A minibinder for a loop on a succinylglutamate desuccinylase family protein

A phenylalanine sits in a surface loop of the target, followed by a tyrosine, a valine and two acidic residues, so that a greasy stretch runs straight into a charged one. The target is a succinylglutamate desuccinylase / aspartoacylase family protein from Methanobacteriaceae, and the binder is a helical miniprotein of 94 residues. All structures here are predictions, and the effect of each mutation is judged from a computer model of the interface, with nothing measured.

Target: MITFICISNLNNNSTILLGENESGKVTLEGPYGNPNSTNKIAVIIGVHPLEFKSHQSLLKYIKKYSNSLNSSYYVYIVDVTKNNEDFDKSRDNGQLLAQKFVVPDIMKKNYSITIDFHGHRAFYVEDNFIISPLNDNKSTEIAKDIVKNINGFELLNFVPATDDHPTSPEYVSIPILKSGIPSLIYETNIYQSQTIIDKFMLQFILNLDKINF

Starting binder: MEEYEKLDKKLRKIKKKLKKASKNKSGNNYLKLFKEVFRKISFAPSEEEAEGLINEFKERMKARGLSPDLIEEVDKLLRRKIKFVFLLGIHPDI

Structure prediction before any mutation:
């Protein structure tokens, strides 16, 4: 459920089907921003489909500011259709779709950074934060630079991998990180108003766009 | 969904009360200490260790003069979080 907010004057954006199965499909949209930039940023949405407030916010601002962004943005869209009304089952399906169709495509390309966008049901005292998986030094340095100017946006420097009930980092961000690409996870409390979620997302995108990779 | 919204409302209410109590006591940052324990519970390897974190936190708050009524409210919230963590795993929603 992605709202199309604004059509860029670039009009040469493409949508590519990366794959489809019984659980859903994955498409790649872009580039948005400056297509000639050496700063190529992969953003991932829809891995956990009921966290959609962050996905909608990201896509809104990438499209709205496409003509003024300095980096090149590539949007991986996971569209879960199987059990997409069930918070837990749909996230399992999205994680498998991303593992099968997103991660291998990212690994074939030379992205400067990958960011996976999520939301949470208030299990953390931090409302808005970014995770640097495995305390990776390069990912952590980039995350610090992004958030240093965003009041109320926290950095969590690790996510423990667990074999018992793996979460999205095991399927998506950690494999990408191990392939040599910096990898971050964006989290927002989904019970915040969309206005608050949008405020933090815009600040994040504008600060991300200032990073020299 | 409704259970998680209730948790969020209680969390916001308690954060406000702890912030107010912190302003009334020089050198006592109850909100900071609460945020630390609330985060640590998410990474506790067992329910027993999470309860130990709560008990340690309560003793620290008593020693710093936080009201018994507020300590009880915080205790109830932390124990409710323990149930969600150990039903859903160490990193829920990640």
């Amino acid at each position: 459920m992605i709202t199309f907010i604004c059509i860029s004057n670039l009009n040469n954006n493409s949508t590519i089907l990366l794959g489809e199965n019984e659980s859903g499909k994955v498409t790649l949209e872009g580039p948005y921003g400056n297509p000639n930039s050496t700063n190529k940023i992969a953003v991932i949405i829809g891995v956990h489909p009921l966290e959609f407030k962050s996905h909608q916010s990201l896509l809104k601002y990438i499209k709205k500011y496409s003509n003024s962004l300095n980096s090149s943005y590539y949007v991986y869209i996971v569209d879960v259709t199987k059990n997409n009304e069930d918070f837990d089952k749909s996230r399992d399906n999205g994680q498998l779709l991303a593992q099968k169709f997103v991660v291998p495509d990212i690994m074939k390309k030379n992205y400067s950074i990958t960011i996976d966008f999520h939301g949470h049901r208030a299990f953390y005292v931090e409302d808005n934060f970014i995770i640097s998986p495995l305390n990776d030094n390069k990912s952590t340095e980039i995350a610090k630079d992004i958030v240093k100017n965003i009041n109320g946006f926290e950095l969590l420097n690790f996510v423990p991998a667990t074999d018992d009930h793996p979460t999205s980092p095991e399927y998506v961000s950690i494999p990408i990180l191990k392939s040599g690409i910096p990898s971050l996870i964006y989290e927002t409390n989904i019970y915040q108003s969309q206005t608050i979620i949008d405020k933090f997302m815009l600040q994040f995108i504008l600060n991300l766009d200032k990073i020299n990779f | 969904m409704e259970e998680y919204e209730k948790l969020d409302k209680k969390l916001r209410k308690i954060k406000k009360k702890l912030k107010k109590a912190s302003k009334n006591k020089s050198g006592n940052n109850y909100l900071k200490l609460f945020k630390e324990v609330f985060r640590k519970i998410s990474f506790a390897p067992s329910e027993e260790e999470a309860e130990g974190l709560i008990n340690e936190f309560k003793e620290r708050m008593k020693a710093r003069g936080l009201s018994p009524d507020l300590i009880e409210e915080v205790d109830k919230l932390l124990r409710r979080k323990i149930k969600f963590v150990f039903l859903l795993g160490i990193h829920p929603d990640i």

That phenylalanine is target F123, and the loop continues through Y124, V125, E126 and D127. The binder meets it with helices 1, 2 and 4, while its C-terminal tail reaches target R91 and R121. Each mutant is compared with the parent sequence, meaning the best design so far.

We begin with F38S in helix 2, where the phenylalanine rests against target Y124 and V125. Computed binding goes down. The model cannot place the mutant with confidence, so there are no new contacts to read, but serine is probably too small and polar to cover that hydrophobic surface.

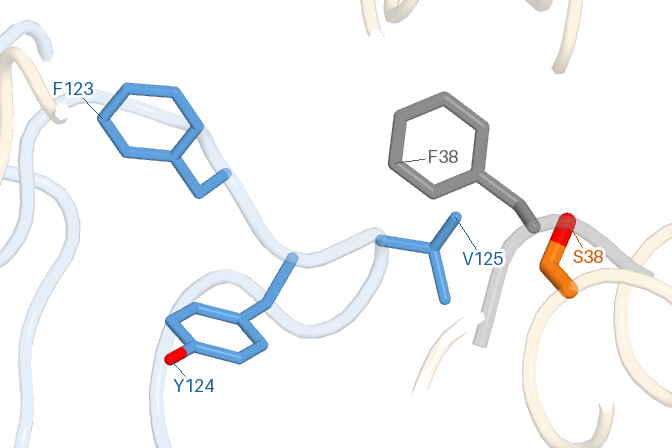
F38S laid onto the parent's pose beside target F123, Y124 and V125, with the old side chain gray, the new one orange and target residues blue. Only one of the repeated predictions is pictured each time, with dashes for its possible hydrogen bonds; the discussion ignores those that don't recur across predictions.

K15D+K35R changes two lysines around target V125: K15 in helix 1 hydrogen-bonds to its backbone, and K35 in helix 2 lies against it. The pair is predicted to weaken binding, and again the pose is uncertain. Aspartate cannot donate lysine's hydrogen bond and brings negative charge toward an acidic loop, although the two mutations cannot be separated here.

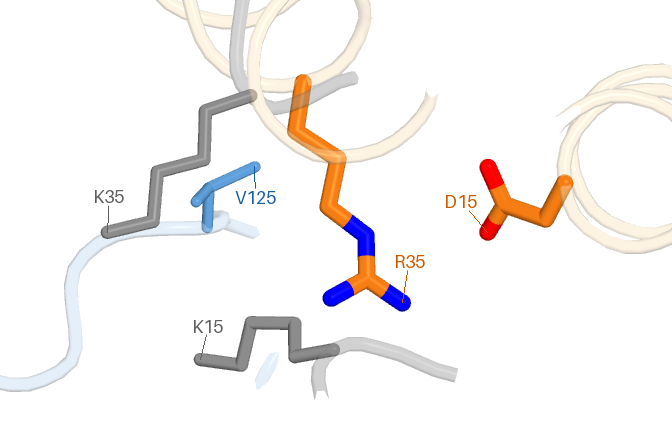
K15D+K35R with target V125.

F38W puts a larger ring in place of the phenylalanine touching target Y124 and V125. Computed binding drops, and no reliable pose emerges. With both serine and tryptophan falling short, the position seems to need a particular size as well as hydrophobicity.

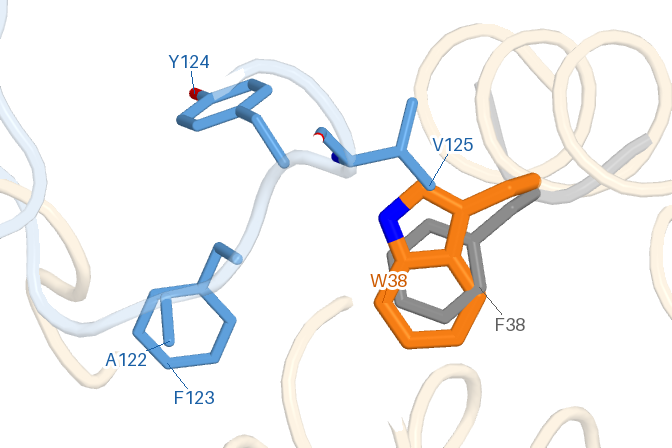
F38W laid onto the parent's pose, with target A122, F123, Y124 and V125.

K10M replaces a helix 1 lysine that has no consistent contact with the target. This is predicted to strengthen binding, and it joins the parent sequence. The methionine makes no steady contact either. Elsewhere, binder S42 settles against target F123, and binder M1 loses a backbone hydrogen bond to target Y191. Any benefit is presumably indirect, as the contacts do not really explain it.

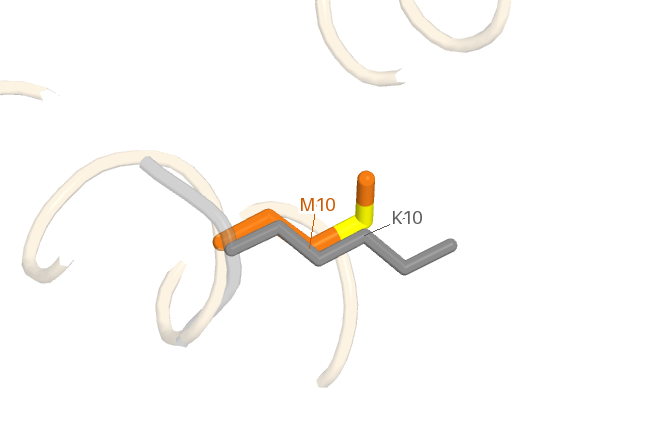
K10M, with no target residue near enough to draw.

D8F alters a helix 1 aspartate that lies against target A122 and Y191 and hydrogen-bonds to N189, close to the like charge of D127. Computed binding goes down. The ring touches target N189, Y191 and Q192, but the hydrogen bond is gone, as is the salt bridge from binder R12 to target D127. The polar arrangement appears to be worth more than relief from charge repulsion.

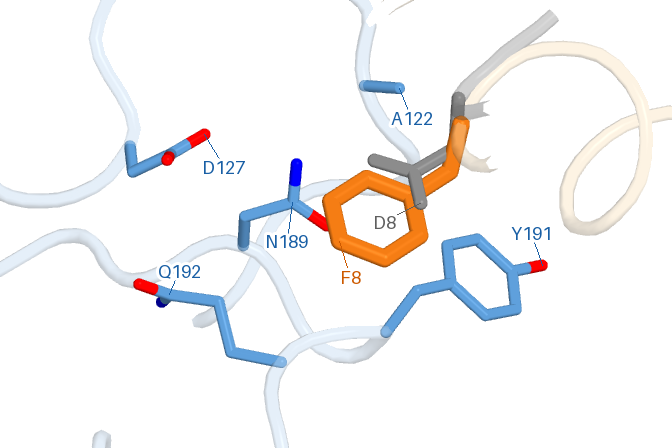
D8F with target A122, D127, N189, Y191 and Q192.

K15A trims a lysine that, in this parent, both bonds to the backbone of target V125 and pairs with D127. The model predicts weaker binding and gives no trustworthy pose. Alanine can make neither interaction, which suggests that losing the lysine is costly even when no acid replaces it.

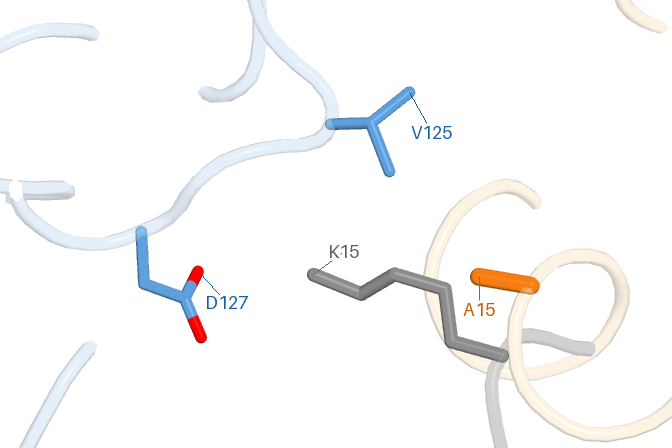
K15A with target V125 and D127.

F84M is in helix 4, at a phenylalanine that touched target F123 in the starting design but no longer does so steadily. Computed binding goes up, and the mutation is kept. M84 reaches F123, as do binder L7 and F38, while S42 and P92 let go of it. Binder Y4 also gains a hydrogen bond to target R121. A flexible methionine may let the helices fit around the target ring more comfortably.

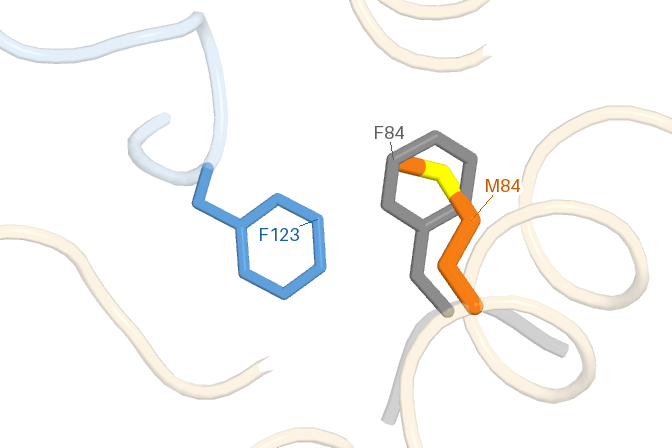
F84M with target F123.

D8F+S42I removes the aspartate bonded to target N189 and enlarges a helix 2 serine that now only grazes F123. Together they are predicted to weaken binding. I42 packs against target F123 and Y124, binder F43 reaches target F158 and P160, and binder K35 pairs with target E154. But F8 again sits on target N189, Y191 and Q192 without the hydrogen bond, and the R12 salt bridge and Y4 hydrogen bond disappear, which may outweigh those gains.

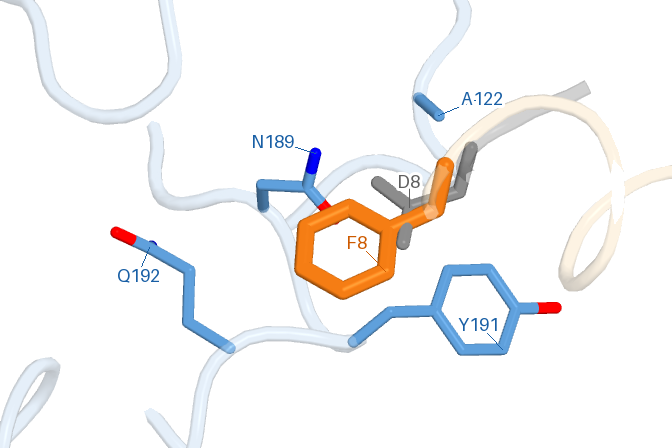
D8F, from the D8F+S42I mutant, with target A122, N189, Y191 and Q192.

D8F alone on the same parent replaces the aspartate beside target A122, N189 and Y191. Computed binding falls sharply. The ring contacts those same residues, but the R12 salt bridge breaks, along with a hydrogen bond from binder H91 to target H165. Since the double mutant lost less, S42I may have cushioned the effect.

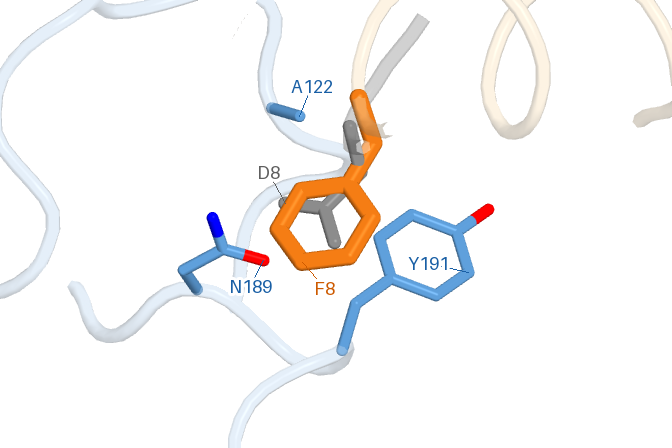
D8F with target A122, N189 and Y191.

K81F exchanges a helix 4 lysine lying against target F123 for an aromatic residue. It is predicted to weaken binding greatly, leaving the pose unresolved. Perhaps a rigid ring cannot fit where the slender lysine does, and it also lacks the amine that bonded to the F123 backbone in the starting design.

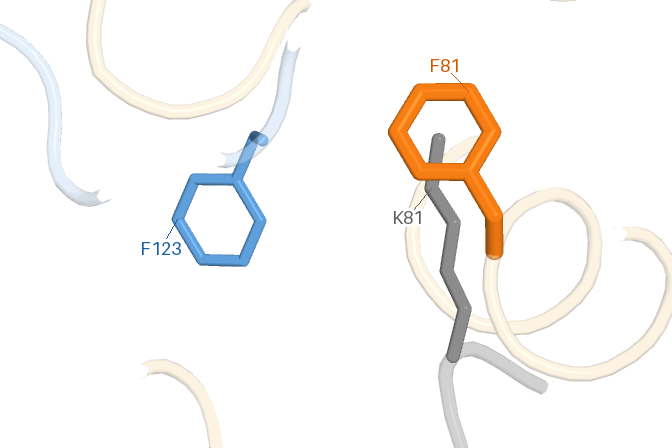
K81F with target F123.

Y4H+H91K changes both ends of the binder. Y4 in helix 1 touches target R121, F123 and Y191 and hydrogen-bonds to R121, while H91 in the tail touches and hydrogen-bonds to target H165. Computed binding rises, and both mutations enter the parent sequence. H4 still packs on R121 and Y191, and K91 on H165, but neither keeps its hydrogen bond. Packing on target F123 shifts from binder L7, F38 and K81 to S42, F43 and P92. That rearrangement might account for the gain, but neither mutation can be credited alone.

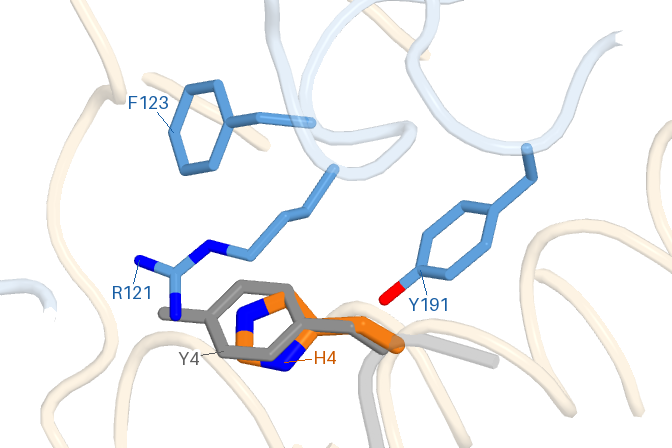
Y4H, from the Y4H+H91K mutant, with target R121, F123 and Y191.

D8F on this new parent replaces an aspartate that still bonds to target N189 and touches A122 and Y191. Down goes computed binding, by a large margin. F8 packs on all three, the R12 salt bridge is lost, and binder H4, L7 and F38 take over from S42 and F43 on target F123. A ring here seems to unsettle the surrounding polar contacts on every parent tried.

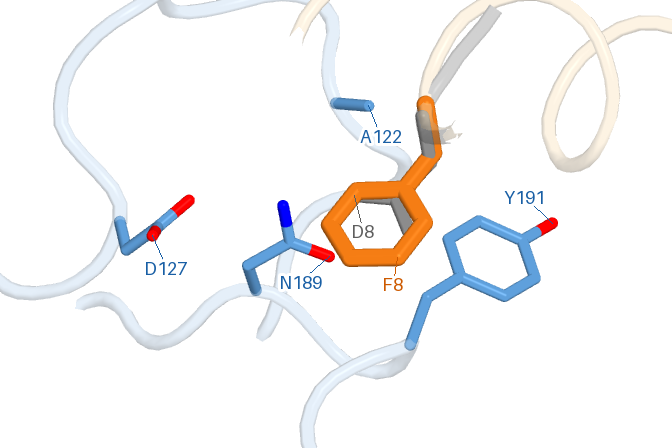
D8F with target A122, D127, N189 and Y191.

D93N neutralizes a tail aspartate that forms a salt bridge with target R121, bonds to its backbone and touches H120. Its own backbone bonds to target R91. The mutation is predicted to weaken binding. N93 contacts only R91, and farther away binder R39 loses its salt bridge to target E126. Because asparagine is nearly the same size, the missing charge is the likely cause.

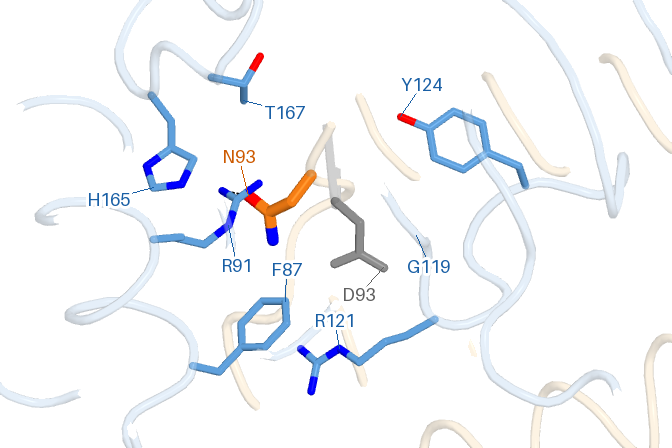
D93N with target F87, R91, G119, R121, Y124, H165 and T167.

R12Q removes the helix 1 arginine that pairs with target D127. Computed binding is essentially unchanged, and the parent keeps its arginine. Q12 hydrogen-bonds to D127, apparently an adequate substitute. Loss of this salt bridge is therefore unlikely to explain the D8F results by itself.

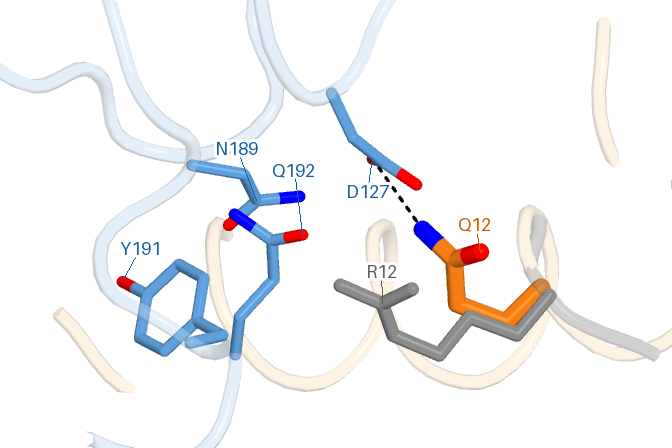
R12Q with target D127, N189, Y191 and Q192.

S42K+V85A changes a serine that packs on target F123 and a helix 4 valine that just brushes it. The predicted result is much weaker binding. K42 still touches F123 and A85 makes no steady contact, while binder F43 leaves the ring. Hydrogen bonds from binder K81 to the F123 backbone and from the binder P92 backbone to target H165 are also lost. Crowding by the lysine, a gap left by the alanine, or both could be responsible.

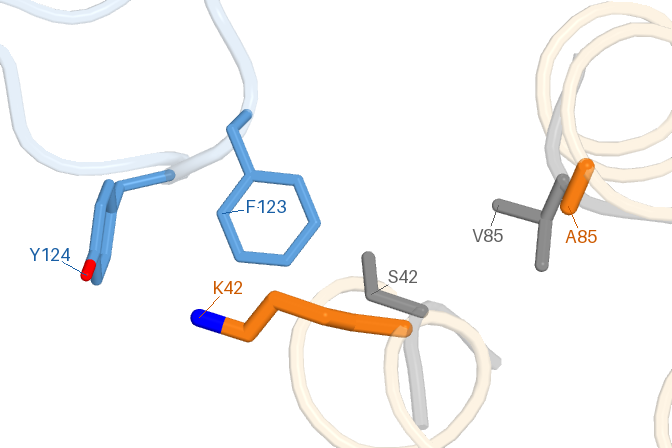
S42K+V85A with target F123 and Y124.

The best design is thus the parent carrying Y4H+K10M+F84M+H91K. Its computed binding is far above that of the starting design, and its interface is modelled with confidence.

Final binder: MEEHEKLDKMLRKIKKKLKKASKNKSGNNYLKLFKEVFRKISFAPSEEEAEGLINEFKERMKARGLSPDLIEEVDKLLRRKIKMVFLLGIKPDI

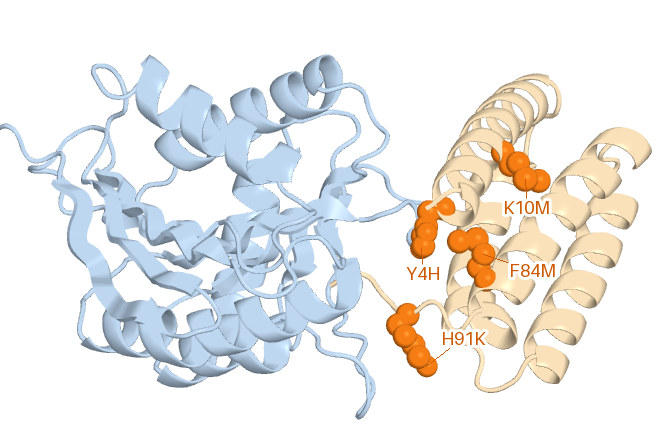
The final complex, with the target pale blue, the binder pale orange and the side chains that differ from the start as orange spheres.

The predictions favor a binder that fits closely around target F123, Y124 and V125. That means phenylalanine at binder position 38, in preference to serine or tryptophan, and lysine rather than a ring at 81. Methionine is favored at 84 and 10, though neither makes a steady contact in the final model, and H4 and K91 are supported only as a pair.

Around that hydrophobic center, the predictions favor specific polar partners: lysine at binder position 15 for the target's V125 backbone and D127, aspartate at 8 for target N189, and aspartate at 93 for target R121. Position 12 accepts arginine or glutamine opposite target D127. The changes to avoid are phenylalanine at 8, removing the charge at 15 or 93, and combining lysine at 42 with alanine at 85.